Biochemist: What are the two sequences?

Structural biologist: The target is a histidine phosphatase family protein from Chloroflexota: MKLIFIRHAQSMANAAGKWQGRGETELSELGRQQAEKLRERFAAEGFEPTHVYSSPMIRTSETARIATAAWNYPITPMDDLIEIDVGVFSGKNWEEVQAQYPEAARLYHETRNWDHVPEAEPMADRRVRAERAINQLIADHSNEDKLLAFTHGGIIHYLFAALMGVDRLWGMPVGNTAMFDFDLDVERWHHSDSTLLNTNLWRINRLNDSSHLD

The starting minibinder is: GDDDELDKYVQAHTINPPPDEDHVKLYIEVNVWDFKLDKIEEMKKLLKDLGAKAEFDPEDDKINLSFPKPVKKDEVDDYVKKVKEVVKKVR

A model of the two together, with the target as the first chain:
């Protein structure tokens, strides 16, 4: 199975330097161009998915709608793909967060640990829903399927950790409309034998690939 | 060279607003993923002195630059170079 995660295009909140989390803002003018460039990239590569999933959040579903406009496939909403809840940081820029929540801002900056941010989604719950999303996609598809899954910058780190089967939350850049492209074998996904070592079954093809924006 | 190393920090995007074919809307993203907050604030100040609106996006660890007025197409590289010099100075 091919699985491509895609971060939404630039939102108005991104352009304004504001935390979003579960808050909703529209795509910026640049964000609409980014989504159109992604559509053009799919055409230039001759790529066509079999299935399209999206976070139901407006910035992500609108990115998916623009990027997949050449096709008549339904965009299936998937709640486990929504952004992390950033709690009290939502709707604020960094100066406002530092002024209103100085200790939480300091601890977040020093440790990147969200569990110090009031009302934020617990990091453990993020892992659980990311694993549930990966397991659901694998359970619902065959090896011939080609999936696009439109999601967010925060949750992508947990989706990647779930795909790699690792406890460490590796930090990586996640650009707007960036592609995270994997091949995996759905029939062998739960095996614990020598097939784990077969790099023909488990492939990382692209990480944070936004070269259509160059 | 030093400018090639700075390409990983600085990305420019243009939108061609009709009717003026000689001018573009210029957007520049500065990657600050490995910068400390005091360096990010210093960089924002220097970038604003170039005539840009500069906003730190803490979700992406980027400074997003926009220019209030469209810029000449043949000046885009000069703006990118000035932004790279700010990154080099603060780094």
């Amino acid at each position: 199975m091919k699985l491509i995660f895609i971060r939404h295009a630039q939102s108005m909140a991104n352009a304004a330097g504001k935390w979003q989390g579960r808050g909703e803002t529209e795509l910026s003018e640049l964000g609409r161009q980014q989504a159109e460039k992604l559509r053009e990239r799919f055409a230039a590569e001759g790529f066509e998915p079999t299935h399209v999933y999206s976070s139901p959040m407006i910035r992500t579903s609108e990115t998916a709608r623009i990027a997949t406009a050449a096709w008549n496939y339904p965009i299936t909403p998937m709640d486990d793909l929504i952004e992390i809840d950033v709690g009290v940081f939502s709707g604020k820029n960094w100066e406002e967060v530092q002024a209103q929540y100085p200790e939480a801002a300091r601890l977040y900056h020093e440790t990147r640990n969200w569990d110090h941010v009031p009302e934020a989604e617990p990091m453990a719950d993020r892992r659980v829903r990311a694993e549930r999303a990966i397991n659901q996609l694998i359970a619902d598809h065959s090896n011939e399927d080609k999936l696009l899954a439109f999601t967010h910058g925060g949750i992508i780190h947990y989706l990647f950790a779930a795909l790699m089967g690792v406890d460490r939350l590796w930090g990586m850049p996640v650009g707007n409309t960036a592609m995270f492209d994997f091949d995996l074998d759905v029939e062998r996904w739960h095996h614990s034998d020598s097939t784990l070592l077969n790099t023909n079954l488990w492939r990382i093809n692209r990480l944070n690939d936004s070269s259509h924006l160059d | 060279g030093d400018d090639d190393e700075l390409d990983k920090y600085v990305q420019a995007h243009t939108i061609n607003p009709p009717p003026d074919e000689d001018h573009v809307k210029l957007y520049i993203e500065v990657n600050v993923w490995d910068f400390k907050l005091d360096k990010i604030e210093e960089m924002k100040k220097l970038l604003k002195d170039l005539g840009a609106k500069a906003e730190f996006d803490p979700e992406d660890d980027k400074i997003n630059l926009s220019f209030p007025k469209p810029v000449k197409k043949d000046e885009v590289d000069d703006y990118v170079k000035k932004v790279k010099e700010v990154v080099k100075k603060v780094r």

All structures and binding outcomes here are predictions, with no measured affinities behind them.

Biochemist: Where does the binder sit?

Structural biologist: Its first two strands lie against the target's helical Glu29, Leu30 and Gln33. Its second helix meets the target's Trp94, Glu95 and His109, while binder residues 57 to 61, a largely acidic stretch, face the target's Asn14, Trp19, Arg7 and Arg112.

Biochemist: What does Q11R/H13Q do, in the first strand?

Structural biologist: This mutant is expected to be a stronger binder and becomes the baseline. Gln11 has no stable contact, whereas the longer, positive Arg11 reaches the target's tail, forming a salt bridge with Asp214, hydrogen bonding to Ser210 and touching Leu213. Gln13 retains the histidine's contact with target Leu30 and adds Leu213 and a hydrogen bond to Gln34. Either substitution could contribute.

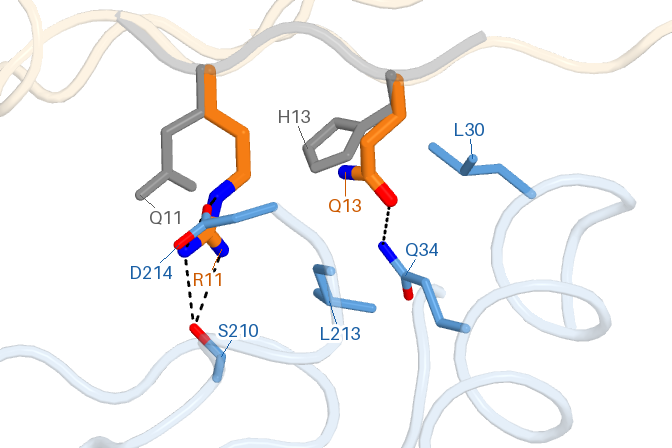
Q11R/H13Q beside target Leu30, Gln34, Ser210, Leu213 and Asp214, with old side chains gray, new ones orange and target residues blue. Dashes in these pictures mark polar contacts in a single prediction; only those that persist from model to model count as bonds in the text.

Biochemist: And E55Q/D61G, in the third and fourth strands?

Structural biologist: Predicted binding is about the same, so the baseline stays. Gln55 rests on the target's Ala16 as glutamate does. Gly61 gives up the salt bridge to target Arg112, which suggests that this pairing is dispensable.

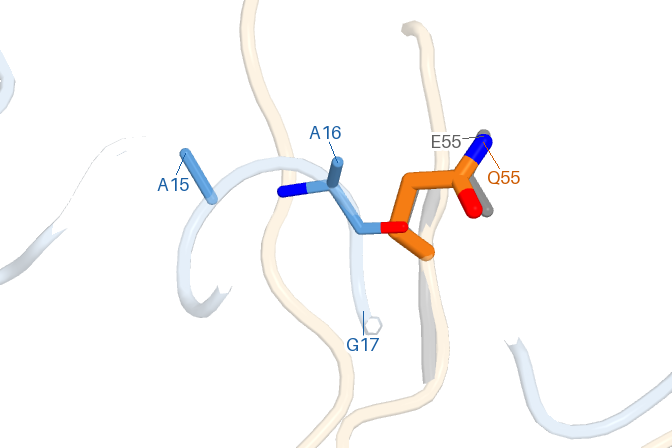
E55Q near target Ala15, Ala16 and Gly17.

Biochemist: What about E55V/R91L?

Structural biologist: A stronger binder is expected, and both substitutions carry forward. Val55 keeps the contact with target Ala16, and a compact hydrophobe that favors strands may suit that methyl group better than glutamate. Neither residue at the binder's terminal position 91 holds a contact, though an indirect contribution is possible.

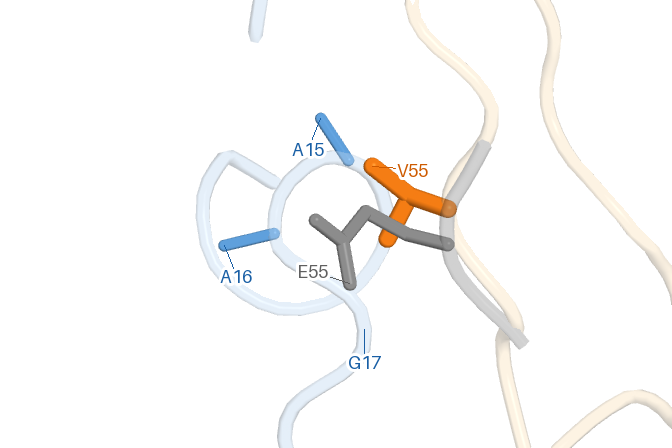
E55V near target Ala15, Ala16 and Gly17.

Biochemist: How does K44F/K62I fare?

Structural biologist: It is expected to bind comparably, leaving the baseline in place. Lys44, in the second helix, forms a salt bridge with target Glu95, and Lys62, in the fourth strand, hydrogen bonds to target Asn176. Neither replacement engages the target. Binder Glu41 also stops crowding the like-charged Glu95, which may offset the losses.

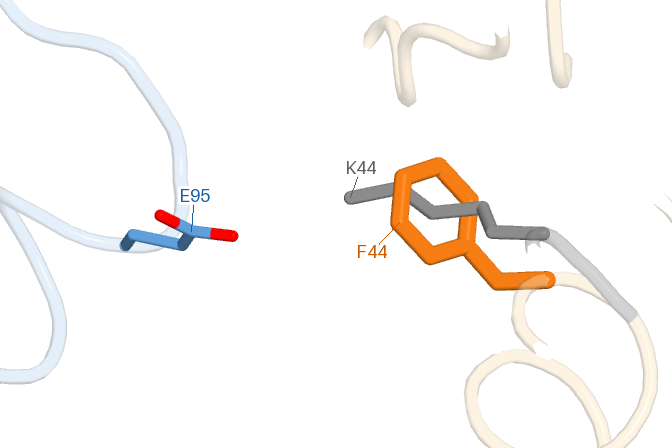
K44F and target Glu95.

Biochemist: Suppose the first strand reverts, with R11Q/Q13H?

Structural biologist: That is expected to be a much weaker binder. Position 11 lets go of the target's Ser210 and Asp214, and His13 keeps Leu30 but loses Leu213 and Gln34. The binder's Lys62 hydrogen bond goes too. The reversal supports the value of the pair without separating its members.

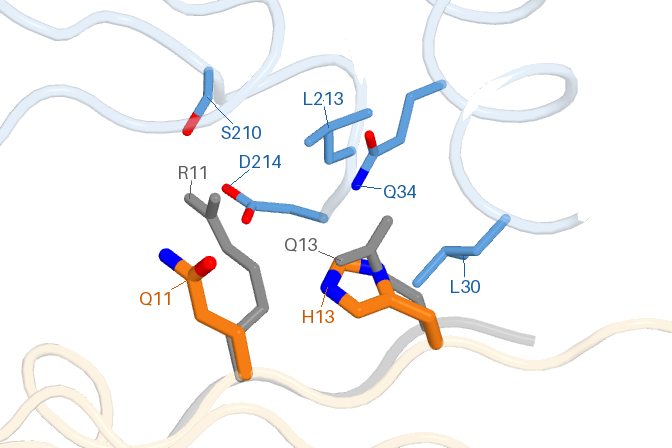
R11Q/Q13H with target Leu30, Gln34, Ser210, Leu213 and Asp214.

Biochemist: What happens with Q13R/P17S?

Structural biologist: The prediction is a weaker binder. Arg13 still touches the target's Leu30 and Leu213, and trades the Gln34 hydrogen bond for one to the Leu213 backbone and a salt bridge with Asp214. The contacts don't readily explain the decline. Arg13 might compete with Arg11 for Asp214, or losing proline might loosen the binder's loop, although position 17 makes no lasting contact either way.

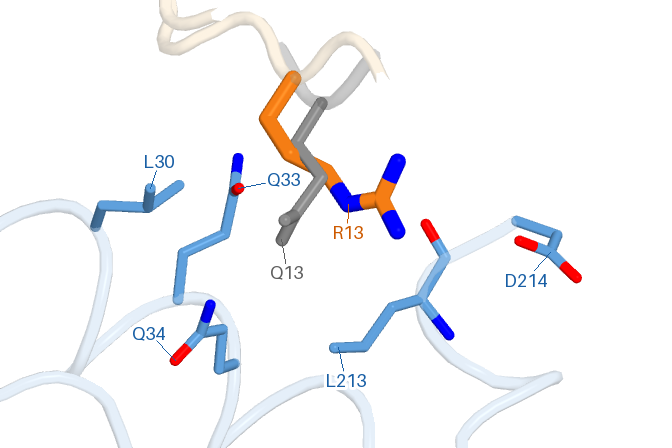
Q13R among target Leu30, Gln33, Gln34, Leu213 and Asp214.

Biochemist: And Q13I/D61Y?

Structural biologist: It is expected to be a weaker binder. Ile13 retains target Leu30 but loses Gln34 and Leu213, and binder Thr14 loses its backbone hydrogen bond to target Gln33. Tyr61 replaces the salt bridge to target Arg112 with packing and hydrogen bonds to His109. A disturbed first strand is a plausible cause, but the tyrosine could share the blame.

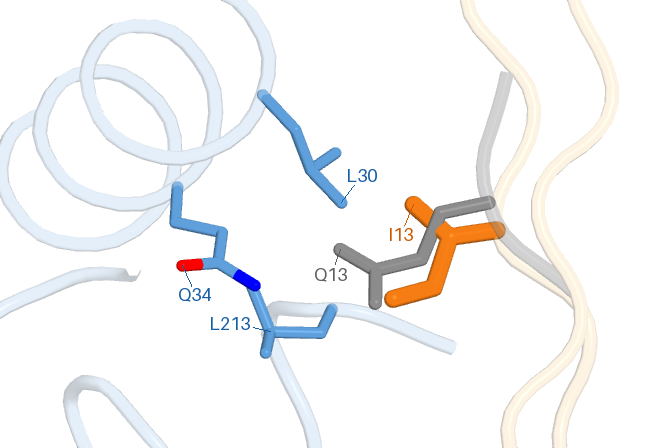
Q13I with target Leu30, Gln34 and Leu213.

Biochemist: Where does I15N/D60I come out?

Structural biologist: We should expect a much weaker binder. In the first strand, Ile15 covers the target's Glu29, Leu30 and Gln33, while polar Asn15 only grazes Gln33. In the loop, Ile60 lies against target Arg7 and Val174 but cannot form aspartate's salt bridge to Arg7. Polar contacts from binder Thr14, Lys44 and Lys62 vanish too, and a new hydrogen bond from Glu59 to the target's Gln20 backbone apparently cannot compensate.

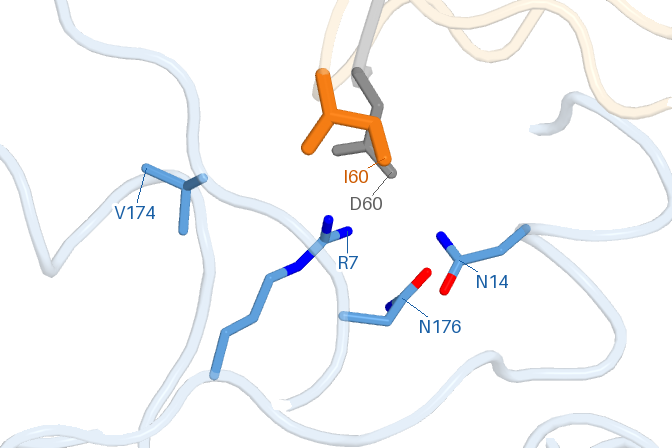
D60I near target Arg7, Asn14, Val174 and Asn176.

Biochemist: What about D60N/K62R?

Structural biologist: Expected binding is essentially unchanged, and so is the baseline. Asn60 hydrogen bonds to target Arg7 in place of the salt bridge, so a polar partner may be enough there. Arg62 preserves the hydrogen bond to target Asn176, though it brings positive charge near Arg7.

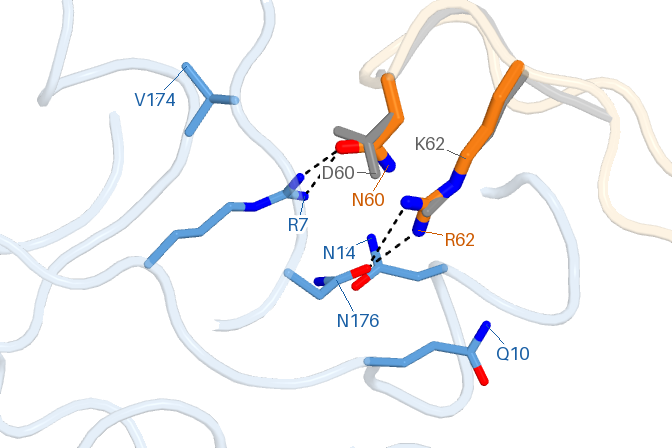
D60N/K62R with target Arg7, Gln10, Asn14, Val174 and Asn176.

Biochemist: How about Q13S/K44L?

Structural biologist: This mutant is predicted to bind about as well, and is not carried forward. Ser13 merely brushes the target's Leu30 and Gln33, so glutamine's bond to Gln34 seems inessential. Perhaps a modest polar residue fits where bulkier or branched ones fit less well. Leu44 drops the salt bridge to target Glu95, and again the repulsion from binder Glu41 eases.

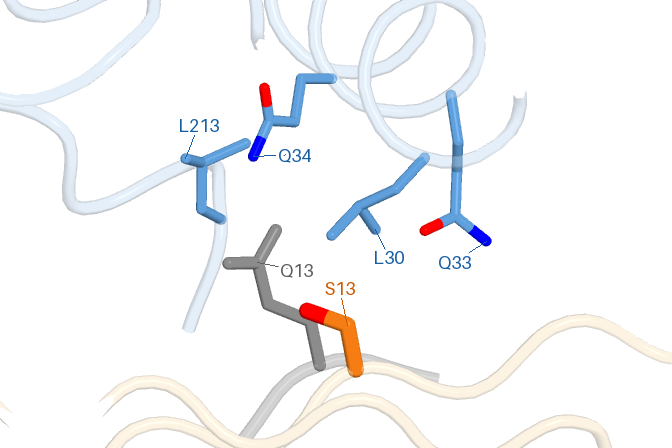
Q13S near target Leu30, Gln33, Gln34 and Leu213.

Biochemist: What does D57S/P58A do, where the third strand enters the loop?

Structural biologist: It is expected to be a stronger binder and takes over as the baseline. Asp57 only skims the target's Asn14 and Gly17, and Ser57 skims just Gly17. Ala58 sits against target Trp19 and Trp94, as proline does, while binder Lys62 loses its bond to Asn176. The contacts don't explain the gain; less crowded negative charge or a freer backbone might.

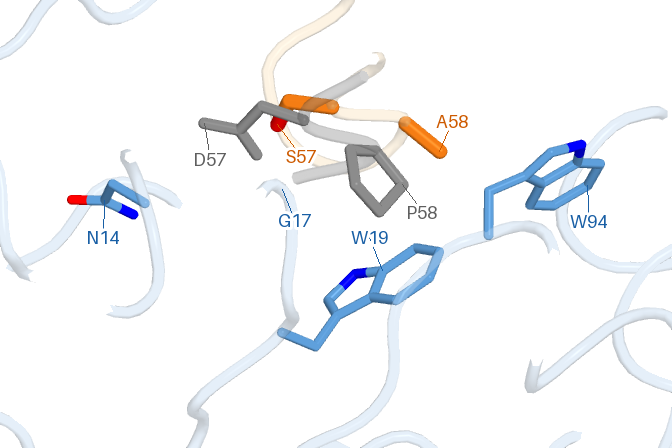
D57S/P58A with target Asn14, Gly17, Trp19 and Trp94.

Biochemist: And R11P/I15T?

Structural biologist: A much weaker binder is expected. Pro11 loses all of arginine's contacts with the target's tail, and proline lacks the backbone NH that strand pairing uses. Thr15 leaves target Glu29 and Leu30 for a backbone hydrogen bond to Lys37. Binder Gln13 also loses its partners, suggesting that the whole strand is displaced.

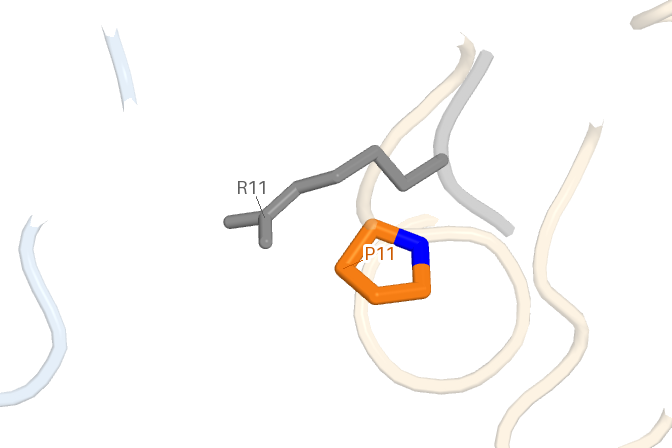
R11P, with the previous binder superimposed on the new pose and no target residue near enough to draw.

Biochemist: What comes of exchanging charges with E59K/K62D?

Structural biologist: The mutant is expected to be a weaker binder. In the loop, Glu59 touches target Trp19 but lies near the like-charged Glu83. Lys59 keeps Trp19 and approaches the positive Arg7, apparently exchanging one repulsion for another. Position 62 has no persistent contact before or after, and binder Asn64 loses its hydrogen bond to the target's Asn14 backbone.

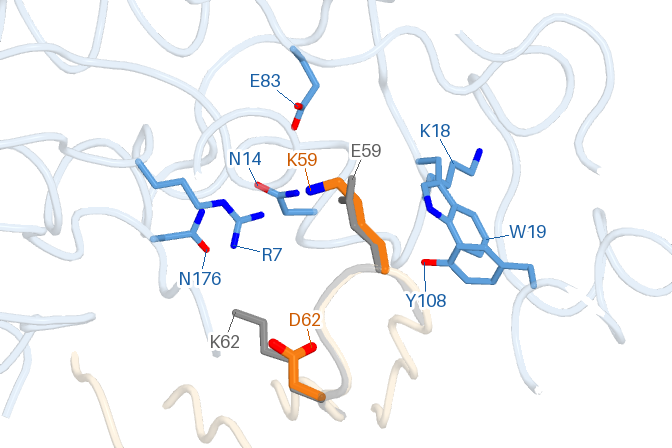
E59K/K62D near target Arg7, Asn14, Lys18, Trp19, Glu83, Tyr108 and Asn176.

Biochemist: How does R11E/V55K compare?

Structural biologist: Here the expectation is a weaker binder. Glu11 loses the target's Ser210, Leu213 and Asp214, as one might expect of an acid facing an aspartate. Lys55 still touches target Ala16, though its charge may suit that spot poorly, and binder Trp33 loses contact with target Pro173.

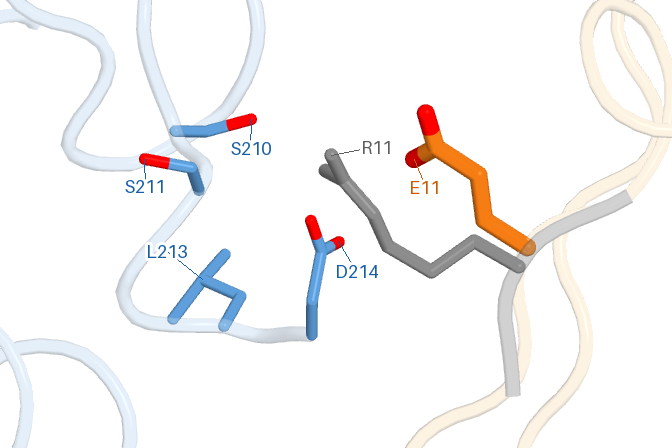
R11E with target Ser210, Ser211, Leu213 and Asp214.

Biochemist: And R11N/V55F?

Structural biologist: That is also expected to be a weaker binder. Short, neutral Asn11 makes none of arginine's contacts, while Phe55 meets target Ala16 as valine does and gains no partner. Losing arginine's reach and charge is the likelier cause, though the substitutions aren't separated.

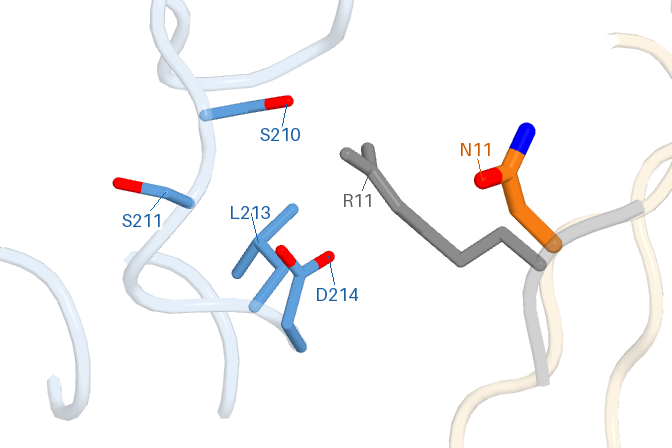
R11N with target Ser210, Ser211, Leu213 and Asp214.

Biochemist: What about A58D/E59D?

Structural biologist: It is predicted to be a weaker binder. Asp58 stays against the target's Trp19 and Trp94, adding a hydrogen bond to His109 and a salt bridge with Arg112. Asp59 keeps Trp19 and avoids Glu83, although binder Lys62 now nears target Arg7. Stripping water from a carboxylate beside two tryptophans may cost more than the new bonds return.

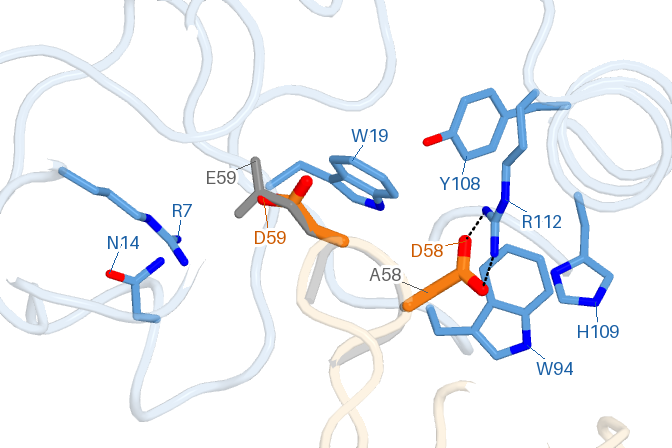
A58D/E59D among target Arg7, Asn14, Trp19, Trp94, Tyr108, His109 and Arg112.

Biochemist: Which design is best overall?

Structural biologist: The one carrying Q11R/H13Q/E55V/D57S/P58A/R91L, which has a confidently modelled interface and is expected to be a much stronger binder than the start: GDDDELDKYVRAQTINPPPDEDHVKLYIEVNVWDFKLDKIEEMKKLLKDLGAKAVFSAEDDKINLSFPKPVKKDEVDDYVKKVKEVVKKVL

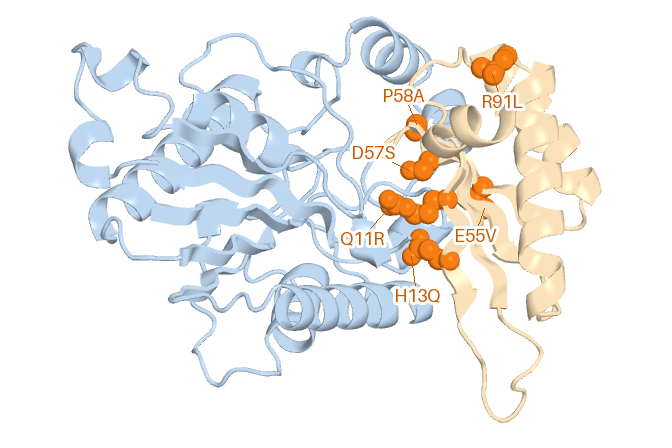
The final complex, with the target pale blue, the binder pale orange and side chains that differ from the start as orange spheres.

Biochemist: So what does this target want from a binder?

Structural biologist: With the caution that substitutions come in pairs, the predictions favor a first strand with Arg11 reaching the target's Ser210 and Asp214, glutamine or perhaps serine at 13, and hydrophobic Ile15 over target Leu30. They also favor compact Val55 against target Ala16, Ser57 with small, nonpolar Ala58 beside the target's tryptophans, and aspartate or asparagine at 60 facing target Arg7.

Binder Trp33, Leu37 and Phe56 provide packing throughout but are never varied, while the salt bridges from Lys44 and Asp61 look expendable. The predictions argue against replacing Arg11, making position 15 polar or 60 hydrophobic, and placing an acid at 58 or a positive charge at 59.